# Side-chain requirements of a nanobody against a bacterial ASCH domain-containing protein

The target is a bacterial ASCH domain-containing protein: MTMKYSVPTLVVNIKQQFFAAILAQPRRKFIEYRDLTDYWETRLAKVGKPPFNLRLLNGMTPPVPEATVRVTKVVRKKRSKTIELHLGKVLNVKHWDRKKECPKR

The starting nanobody, numbered sequentially rather than by an antibody scheme: QVQLVEYGGGSVQAGGYLRLSCVASGSLSSILAMGWYRQAPGKERELVASIDGGGSTNYADSVKGRFTISRDNAKNTVYLQMNSLKPEDTAVYYCAARLRSRPGKFYWGQGTQVTVSS

Here is the predicted structure of the unmutated complex.
């Protein structure tokens, strides 16, 4: 039997400043933050332990810029009530000009 | 599939307020984000406000400080509180949603008319 294993994907919205920072050059943002809430715990439970993919959707105006980034580690910070998604390789970018750091027209 | 119905449109004088609601039905467990758009005659439809499943909001510059988007998850309803209304806010207001299962597709309501007279 031949089975094809796929890496699970977490799909999220993200504001432009953080989207741009994750894709920035030469210095990228390597940690994405979410609130430590039941909502995000439920979302993370469905994708399981890293590695998984994070599909970032920048806003609600078509054509919506998006990027896919590998998540390599998940860290929960109870004191600050945050979840850290530690980011690896950028796998795909659509509708975004990385040089100008803005949506492609 | 998701169906969206807008309520709360109407006519008000400048400086007035309205509260729009958008009730979602159907396959609701996968809603990624919802938003309010508006389209005035002869103009393109524009995003007014959006809110995602985690509660993060975004607003058009023209409405910041005057409009507030909020969500009641128990009722699957998204609201737009519109304060300090101006004649230029006159438009058909549409609710829209994106689903995690089909993130490229937008589902639209039928629209509700908002008219602001001076």

All structures and effects of sequence changes described here are computed predictions, not measurements.

## The CDR2 edge and the surface around target Met60

The first mutant combines G54Q in CDR2 with R98K in CDR3. Binder Gly54 only grazes target Tyr39 and Trp40, while binder Arg98 rests against target Met60 and Val64. The pair is predicted to be strongly deleterious. No reliable complex emerges and neither edit can be singled out, so the starting design remains the parent, the sequence on which further edits are made.

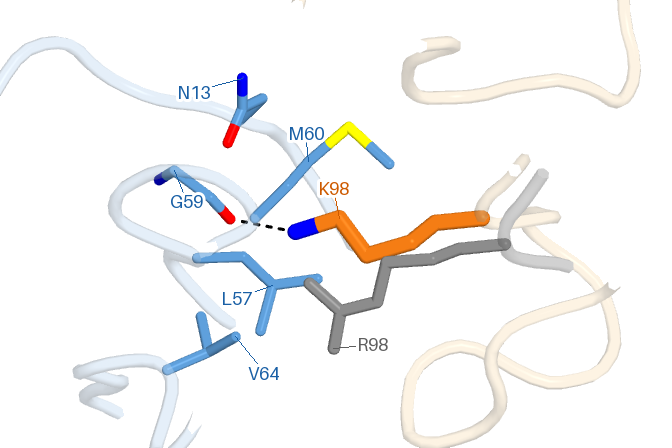
R98K beside target Asn13, Leu57, Gly59, Met60 and Val64, with the old side chain gray, the new one orange and target residues blue. Throughout, dashed lines are the polar contacts of just the one model drawn; some don't hold up in repeat predictions, and the text doesn't count them.

G54D alone gives a side chain to the same glycine beside the target's aromatic pair. It is expected to enhance affinity and is carried forward. Asp54 packs against target Tyr39 and Trp40 and hydrogen-bonds to the latter, probably because a carboxylate suits the indole NH. Elsewhere, binder Asp52 and Arg98 gain hydrogen bonds to target Asn13 and the Gly59 backbone, respectively, while binder Thr57 loses its backbone bond to target Lys15.

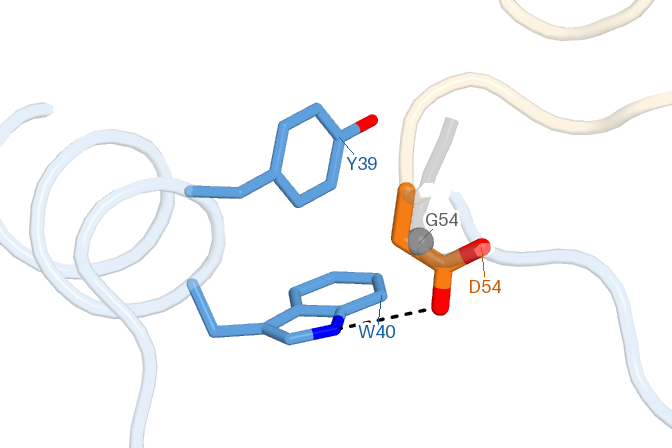
G54D beside target Tyr39 and Trp40.

Next come A33P and G35A in CDR1, with T57G in CDR2. Binder Ala33 lies against target Met60, which Gly35 just brushes, and binder Thr57 is marginally in contact with target Lys15. This mutant is predicted to be very harmful and is discarded. Its pose is uncertain, but each edit adds or removes a proline or glycine, so backbone disturbance is a possible cause.

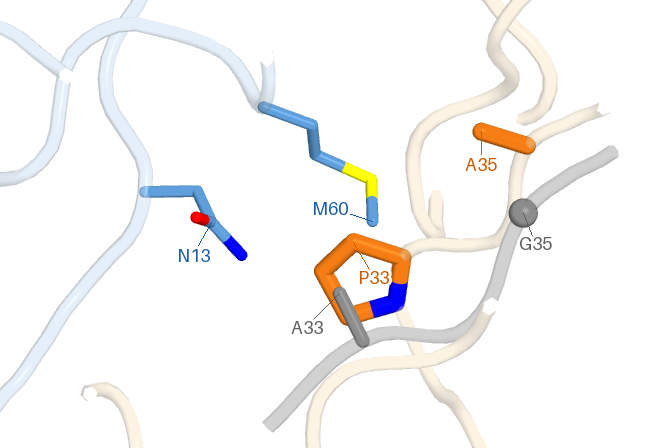
A33P and G35A near target Asn13 and Met60.

## The strand bearing target Val11 and Asn13

L32N and R98I alter binder Leu32 in CDR1, which packs against target Val11 and Asn13, and binder Arg98, which bonds to the target's Gly59 backbone and touches Met60 and Val64. A large reduction in affinity is expected, and the parent stands. The complex cannot be modelled with confidence, although isoleucine clearly could not supply arginine's side-chain hydrogen bond.

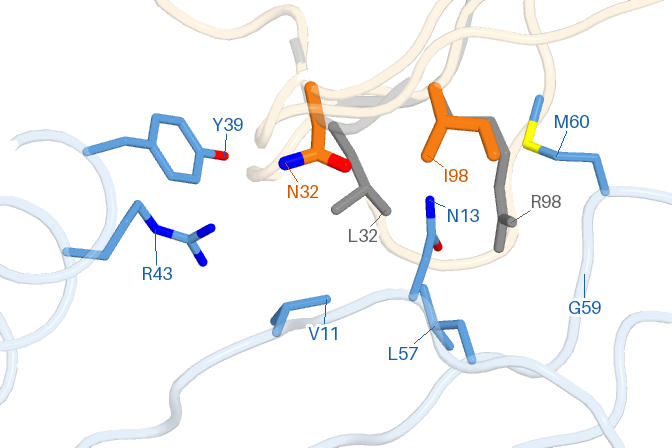
R98I and L32N laid onto the parent's pose, near target Val11, Asn13, Gly59 and Met60.

L32N is then paired with F106I, which shrinks a CDR3 ring lying across target Met60, Pro62 and Val64. This combination is predicted to be beneficial and becomes the parent. Asn32 hydrogen-bonds to target Asn13 through both backbone and side chain, and Ile106 retains only target Pro62. Binder Arg98 now also bonds to target Asn13 and packs against Leu57. The richer polar network may explain the gain, but the two edits cannot be separated.

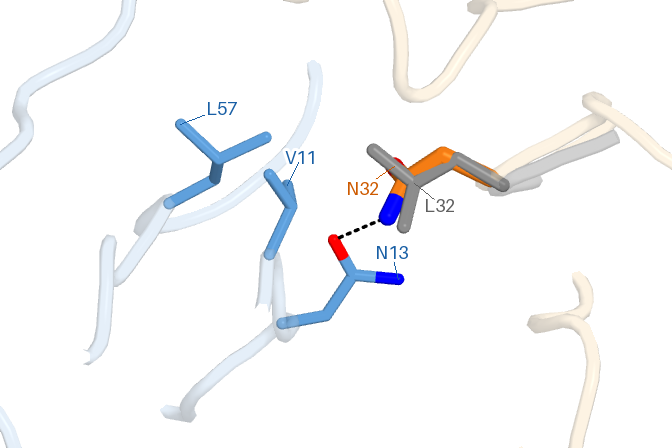
L32N beside target Val11, Asn13 and Leu57.

A33I enlarges the alanine on target Met60, while R100E reverses the charge of a CDR3 arginine that touches target Val11 and sits against the like-charged Arg43. Together they are predicted to be neutral, and neither is retained. Ile33 reaches target Asn13 as well as Met60, and Glu100 forms a salt bridge with target Arg43. Binder Asn32 loses its bonds to Asn13, however, so gains and losses may cancel.

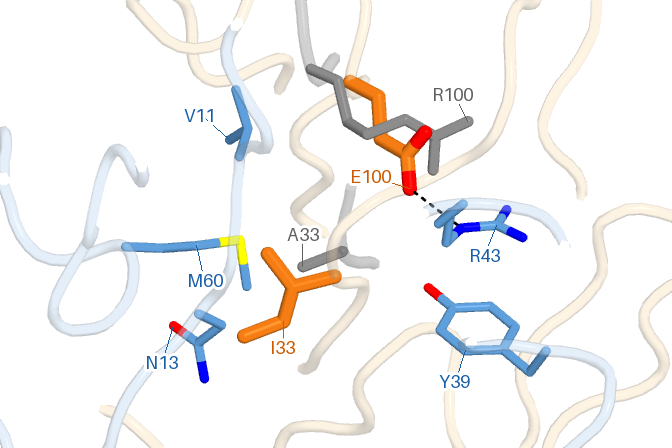
R100E and A33I near target Val11, Asn13, Arg43 and Met60.

R98I alone replaces the arginine that now bonds to target Asn13 and the Gly59 backbone while packing against Leu57 and Met60. It is expected to reduce affinity sharply and is dropped. Ile98 keeps only Met60, and binder Asn32 loses its backbone bond to Asn13. A short, nonpolar side chain apparently cannot span this site or satisfy its polar groups.

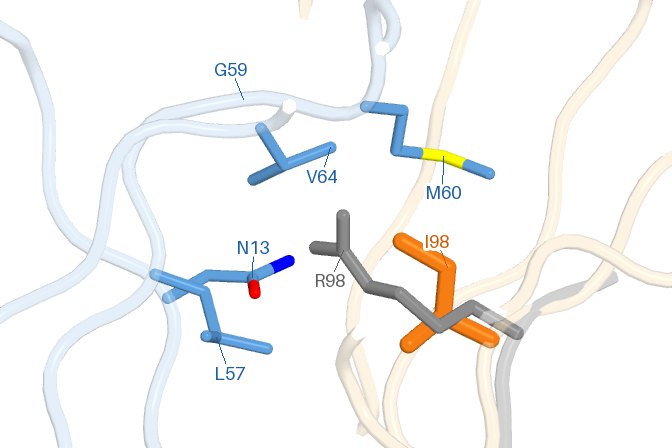
R98I among target Asn13, Leu57, Gly59, Met60 and Val64.

The following mutant carries N32T, A33Y and P103R. In the parent, Asn32 bonds to target Asn13, Ala33 touches target Met60, and Pro103 in CDR3 lies against target Arg55 and Leu57. The set is predicted to be highly deleterious and is not kept. With no dependable pose, crowding by tyrosine and repulsion between the new arginine and target Arg55 are only conjectures.

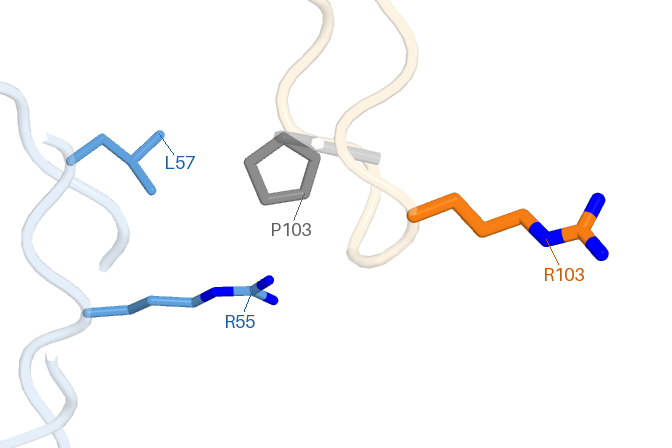
P103R laid onto the parent's pose, beside target Arg55 and Leu57.

## CDR3 and the helix bearing target Arg43

R98L and R100K replace the binder arginine linking target Asn13 to Gly59 and the one beside target Val11 and Arg43. Predicted affinity falls steeply, leaving the parent unchanged. No trustworthy pose is obtained. In chemical terms, leucine forfeits the hydrogen bonds at position 98, while lysine leaves a positive charge facing Arg43.

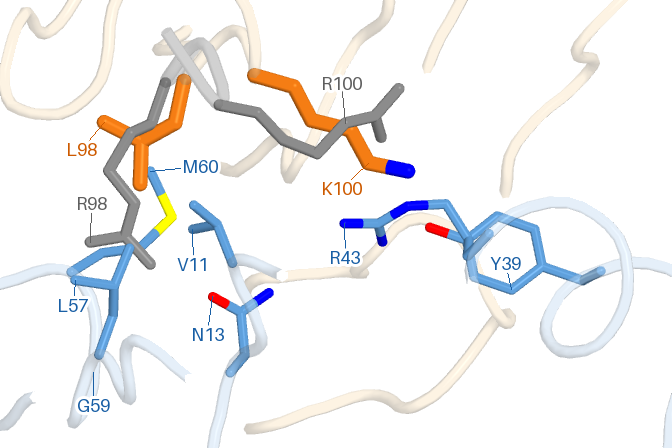
R98L and R100K laid onto the parent's pose, near target Asn13, Arg43, Gly59 and Met60.

N32L restores leucine in place of the asparagine bonded to target Asn13, and R100E again puts an acid in place of the arginine beside target Arg43. The pair is predicted to be helpful and is adopted, joining G54D and F106I. Leu32 packs against target Val11 and still makes the backbone bond to Asn13, which suggests that the asparagine side chain is dispensable. Glu100 forms salt bridges with target Arg43 and Lys46. Charge complementarity is a plausible contributor, though R100E was part of a neutral pair earlier and is not tested alone.

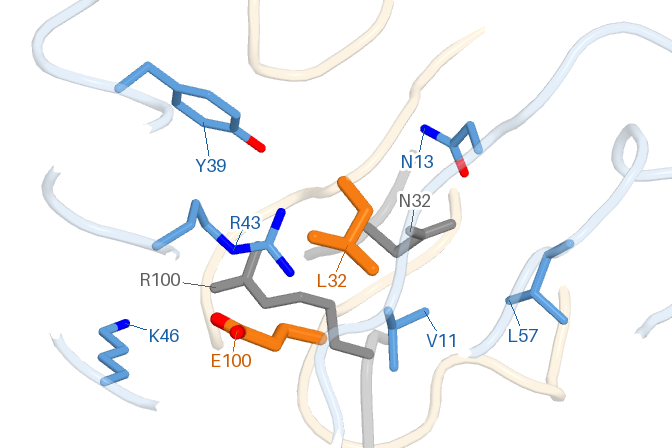
N32L and R100E near target Val11, Asn13, Arg43 and Lys46.

## CDR2 and the aromatic pair

S50Y enlarges a binder serine that scarcely reaches target Met60. The accompanying D54L replaces the aspartate that packs against target Tyr39 and bonds to Trp40, close to the like-charged Asp35. This mutant is expected to reduce affinity greatly and is set aside. Its placement is unresolved; either the missing Trp40 bond or the bulk of tyrosine could be responsible.

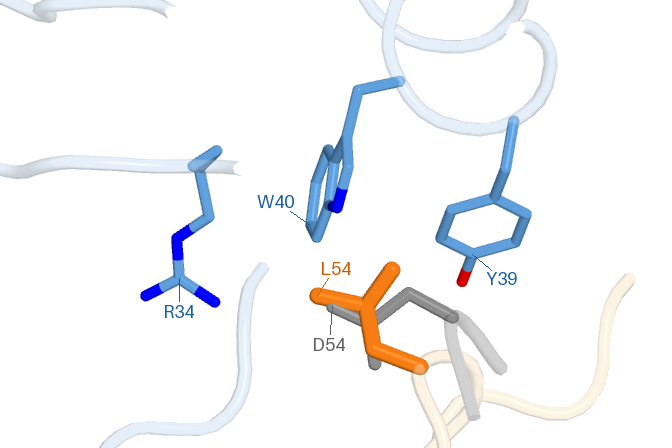
D54L beside target Arg34, Tyr39 and Trp40.

## The site between target Asn13 and Gly59

L32V shortens the binder leucine on target Val11 and Asn13, and R98Y puts a ring in place of the arginine spanning target Asn13, Leu57, Gly59 and Met60. The combination is predicted to be very harmful and is rejected. Val32 packs along target Val11, Val12 and Asn13, while Tyr98 keeps the Gly59 bond and touches Leu57, Met60 and Val64. Binder positions 32, 52 and 98 all lose their hydrogen bonds to Asn13, which the added packing seemingly cannot offset.

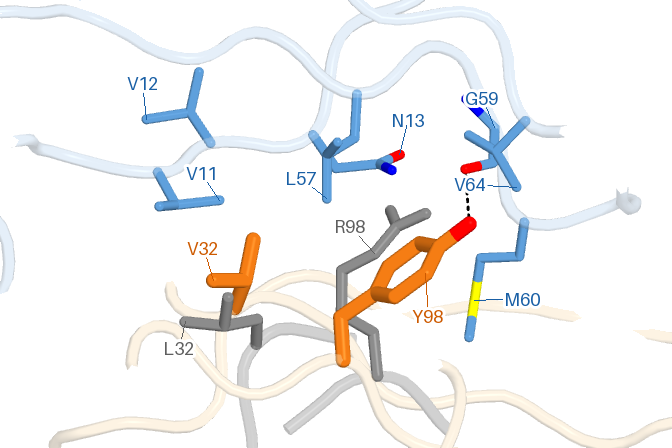
R98Y and L32V near target Val11, Asn13, Leu57, Gly59 and Met60.

R98Y by itself replaces the same arginine while leaving Leu32 in place. It too is predicted to be strongly deleterious and is not retained. Tyr98 makes the same contacts as before, again with no bond to target Asn13, and binder Leu32 loses its backbone bond there. The tyrosine is thus sufficient for a large predicted loss.

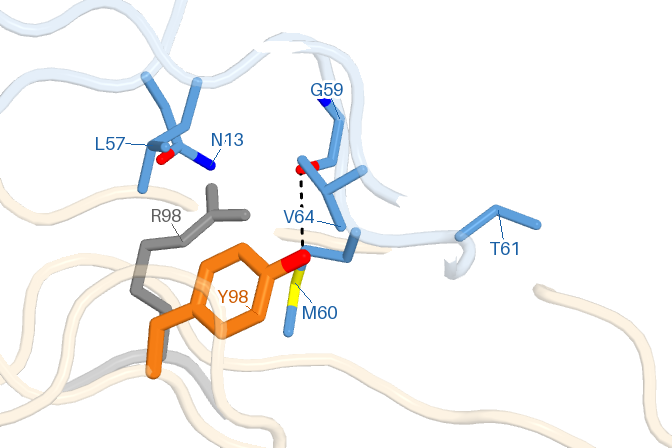
R98Y among target Asn13, Leu57, Gly59, Met60 and Val64.

A33L, R98I and E100F place hydrophobic side chains at the alanine on target Met60, the arginine bonded to target Asn13 and Gly59, and the glutamate paired with target Arg43 and Lys46. Affinity is expected to drop substantially, so the parent is kept. Leu33 touches target Asn13 and Met60, Ile98 touches only Met60, and Phe100 barely reaches target Val11. Lost salt bridges and hydrogen bonds, including those from binder Leu32 and Asp52 to Asn13, are the likely cost.

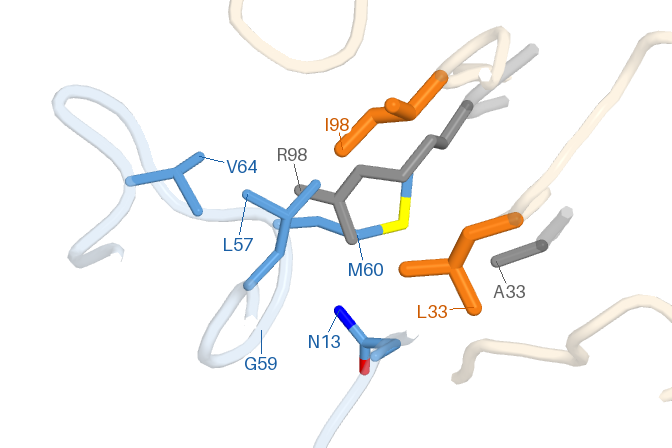
R98I and A33L near target Asn13, Leu57, Gly59 and Met60.

R98I is next made alone on the current parent, whose Arg98 still links target Asn13 to Gly59. The edit is predicted to be severely harmful and is discarded. Ile98 again holds only Met60, and binder Leu32 and Asp52 lose their bonds to Asn13. The preceding loss therefore need not implicate Leu33 or Phe100.

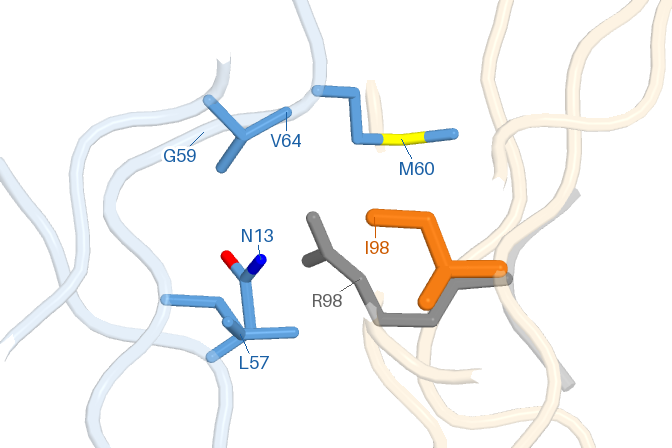
R98I beside target Asn13, Leu57, Gly59, Met60 and Val64.

R98K replaces that bridging arginine with another long, positive side chain. A large reduction in affinity is expected, and Arg98 stays. Lys98 preserves the bonds to target Asn13 and Gly59 and the packing on Met60, but misses Leu57, while binder Glu100 loses its salt bridge to target Lys46. These differences only partly explain so large an effect; the flat guanidinium group may fit in a way that an amine cannot.

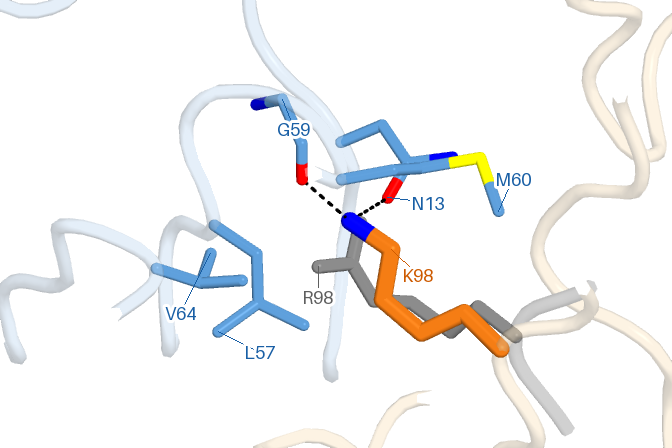
R98K among target Asn13, Leu57, Gly59, Met60 and Val64.

## The periphery of the site

D54G and I106F return two binder positions to their starting residues. In the parent, Asp54 engages target Tyr39 and Trp40, and Ile106 rests on target Met60. The double reversion is predicted to be strongly deleterious and is not adopted. Phe106 covers target Met60, Pro62 and Val64, but Gly54 hardly touches the aromatic pair and binder Asp52 loses its bond to target Asn13. Losing Asp54 probably matters, given its earlier benefit alone, though the phenylalanine may contribute.

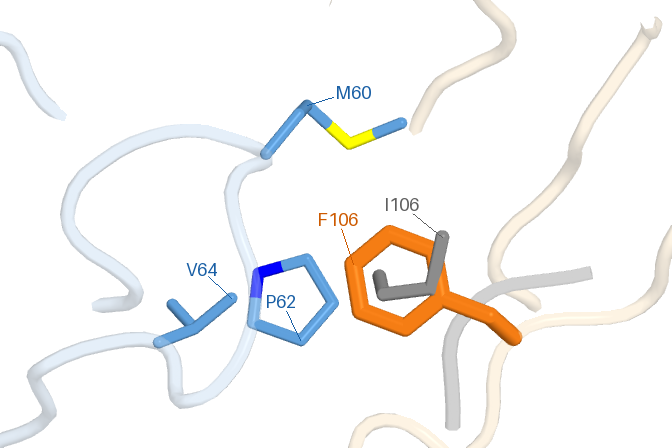
I106F beside target Met60, Pro62 and Val64.

S30R, A33L and S101D alter a CDR1 serine that skims target Lys46, the alanine on target Met60, and a CDR3 serine with no stable target contact. This mutant is expected to enhance affinity and becomes the parent. Arg30 packs against target Tyr39 and Arg43, despite the nearby positive charges of Arg43 and Lys46. Leu33 touches both target Asn13 and Met60, while Asp101 still makes no lasting contact. Added packing may explain the gain, but no edit can be credited individually.

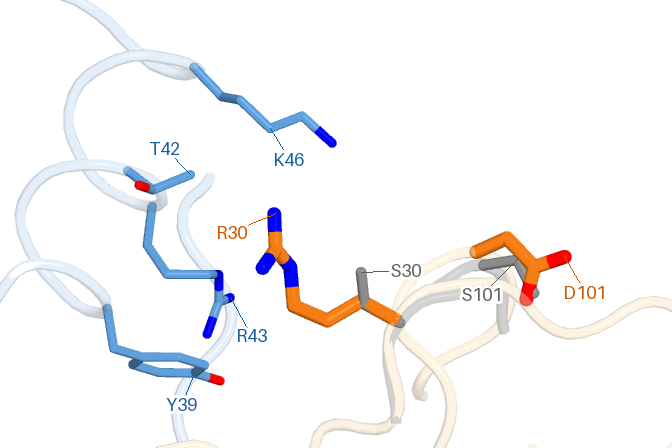
S30R and S101D near target Tyr39, Thr42, Arg43 and Lys46.

## What the target asks of a binder

This last mutant is the best overall. It carries S30R, A33L, G54D, R100E, S101D and F106I, has a confidently modelled interface, and is predicted to bind far better than the starting nanobody.

Its sequence is: QVQLVEYGGGSVQAGGYLRLSCVASGSLSRILLMGWYRQAPGKERELVASIDGDGSTNYADSVKGRFTISRDNAKNTVYLQMNSLKPEDTAVYYCAARLEDRPGKIYWGQGTQVTVSS

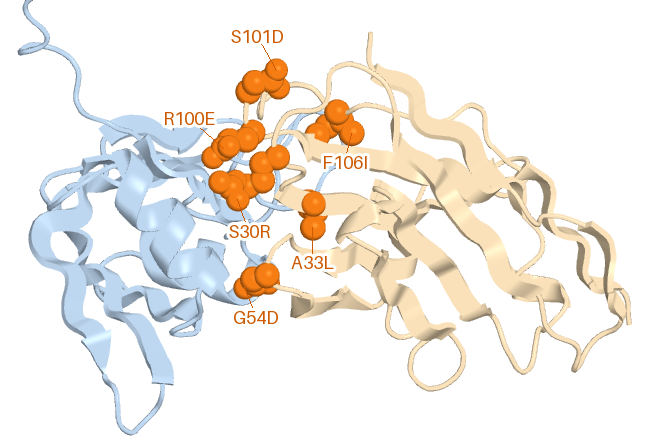
The final complex, with the target pale blue, the binder pale orange and side chains that differ from the start shown as orange spheres.

The predictions favor, above all, arginine at binder position 98, where it bonds to target Asn13 and the Gly59 backbone while packing against Leu57 and Met60. Binder Asp52 and the backbone of Leu32 complete the network around Asn13. Target Met60 is covered by binder Leu33, Ala96, Ile106 and the framework residue Tyr37, which also bonds to its backbone.

At the edges, the predictions favor aspartate at binder position 54, facing target Tyr39 and Trp40, the only beneficial edit demonstrated alone. Glutamate at position 100, facing target Arg43 and Lys46, is supported only in combination, as are Arg30, Leu33, Asp101 and Ile106.

The changes to avoid are replacing Arg98, even with lysine, giving up Asp54, and trading hydrogen bonds to target Asn13 for extra nonpolar contact. Proline or tyrosine at position 33 and tyrosine at position 50 also warrant caution, although each appears only alongside other edits.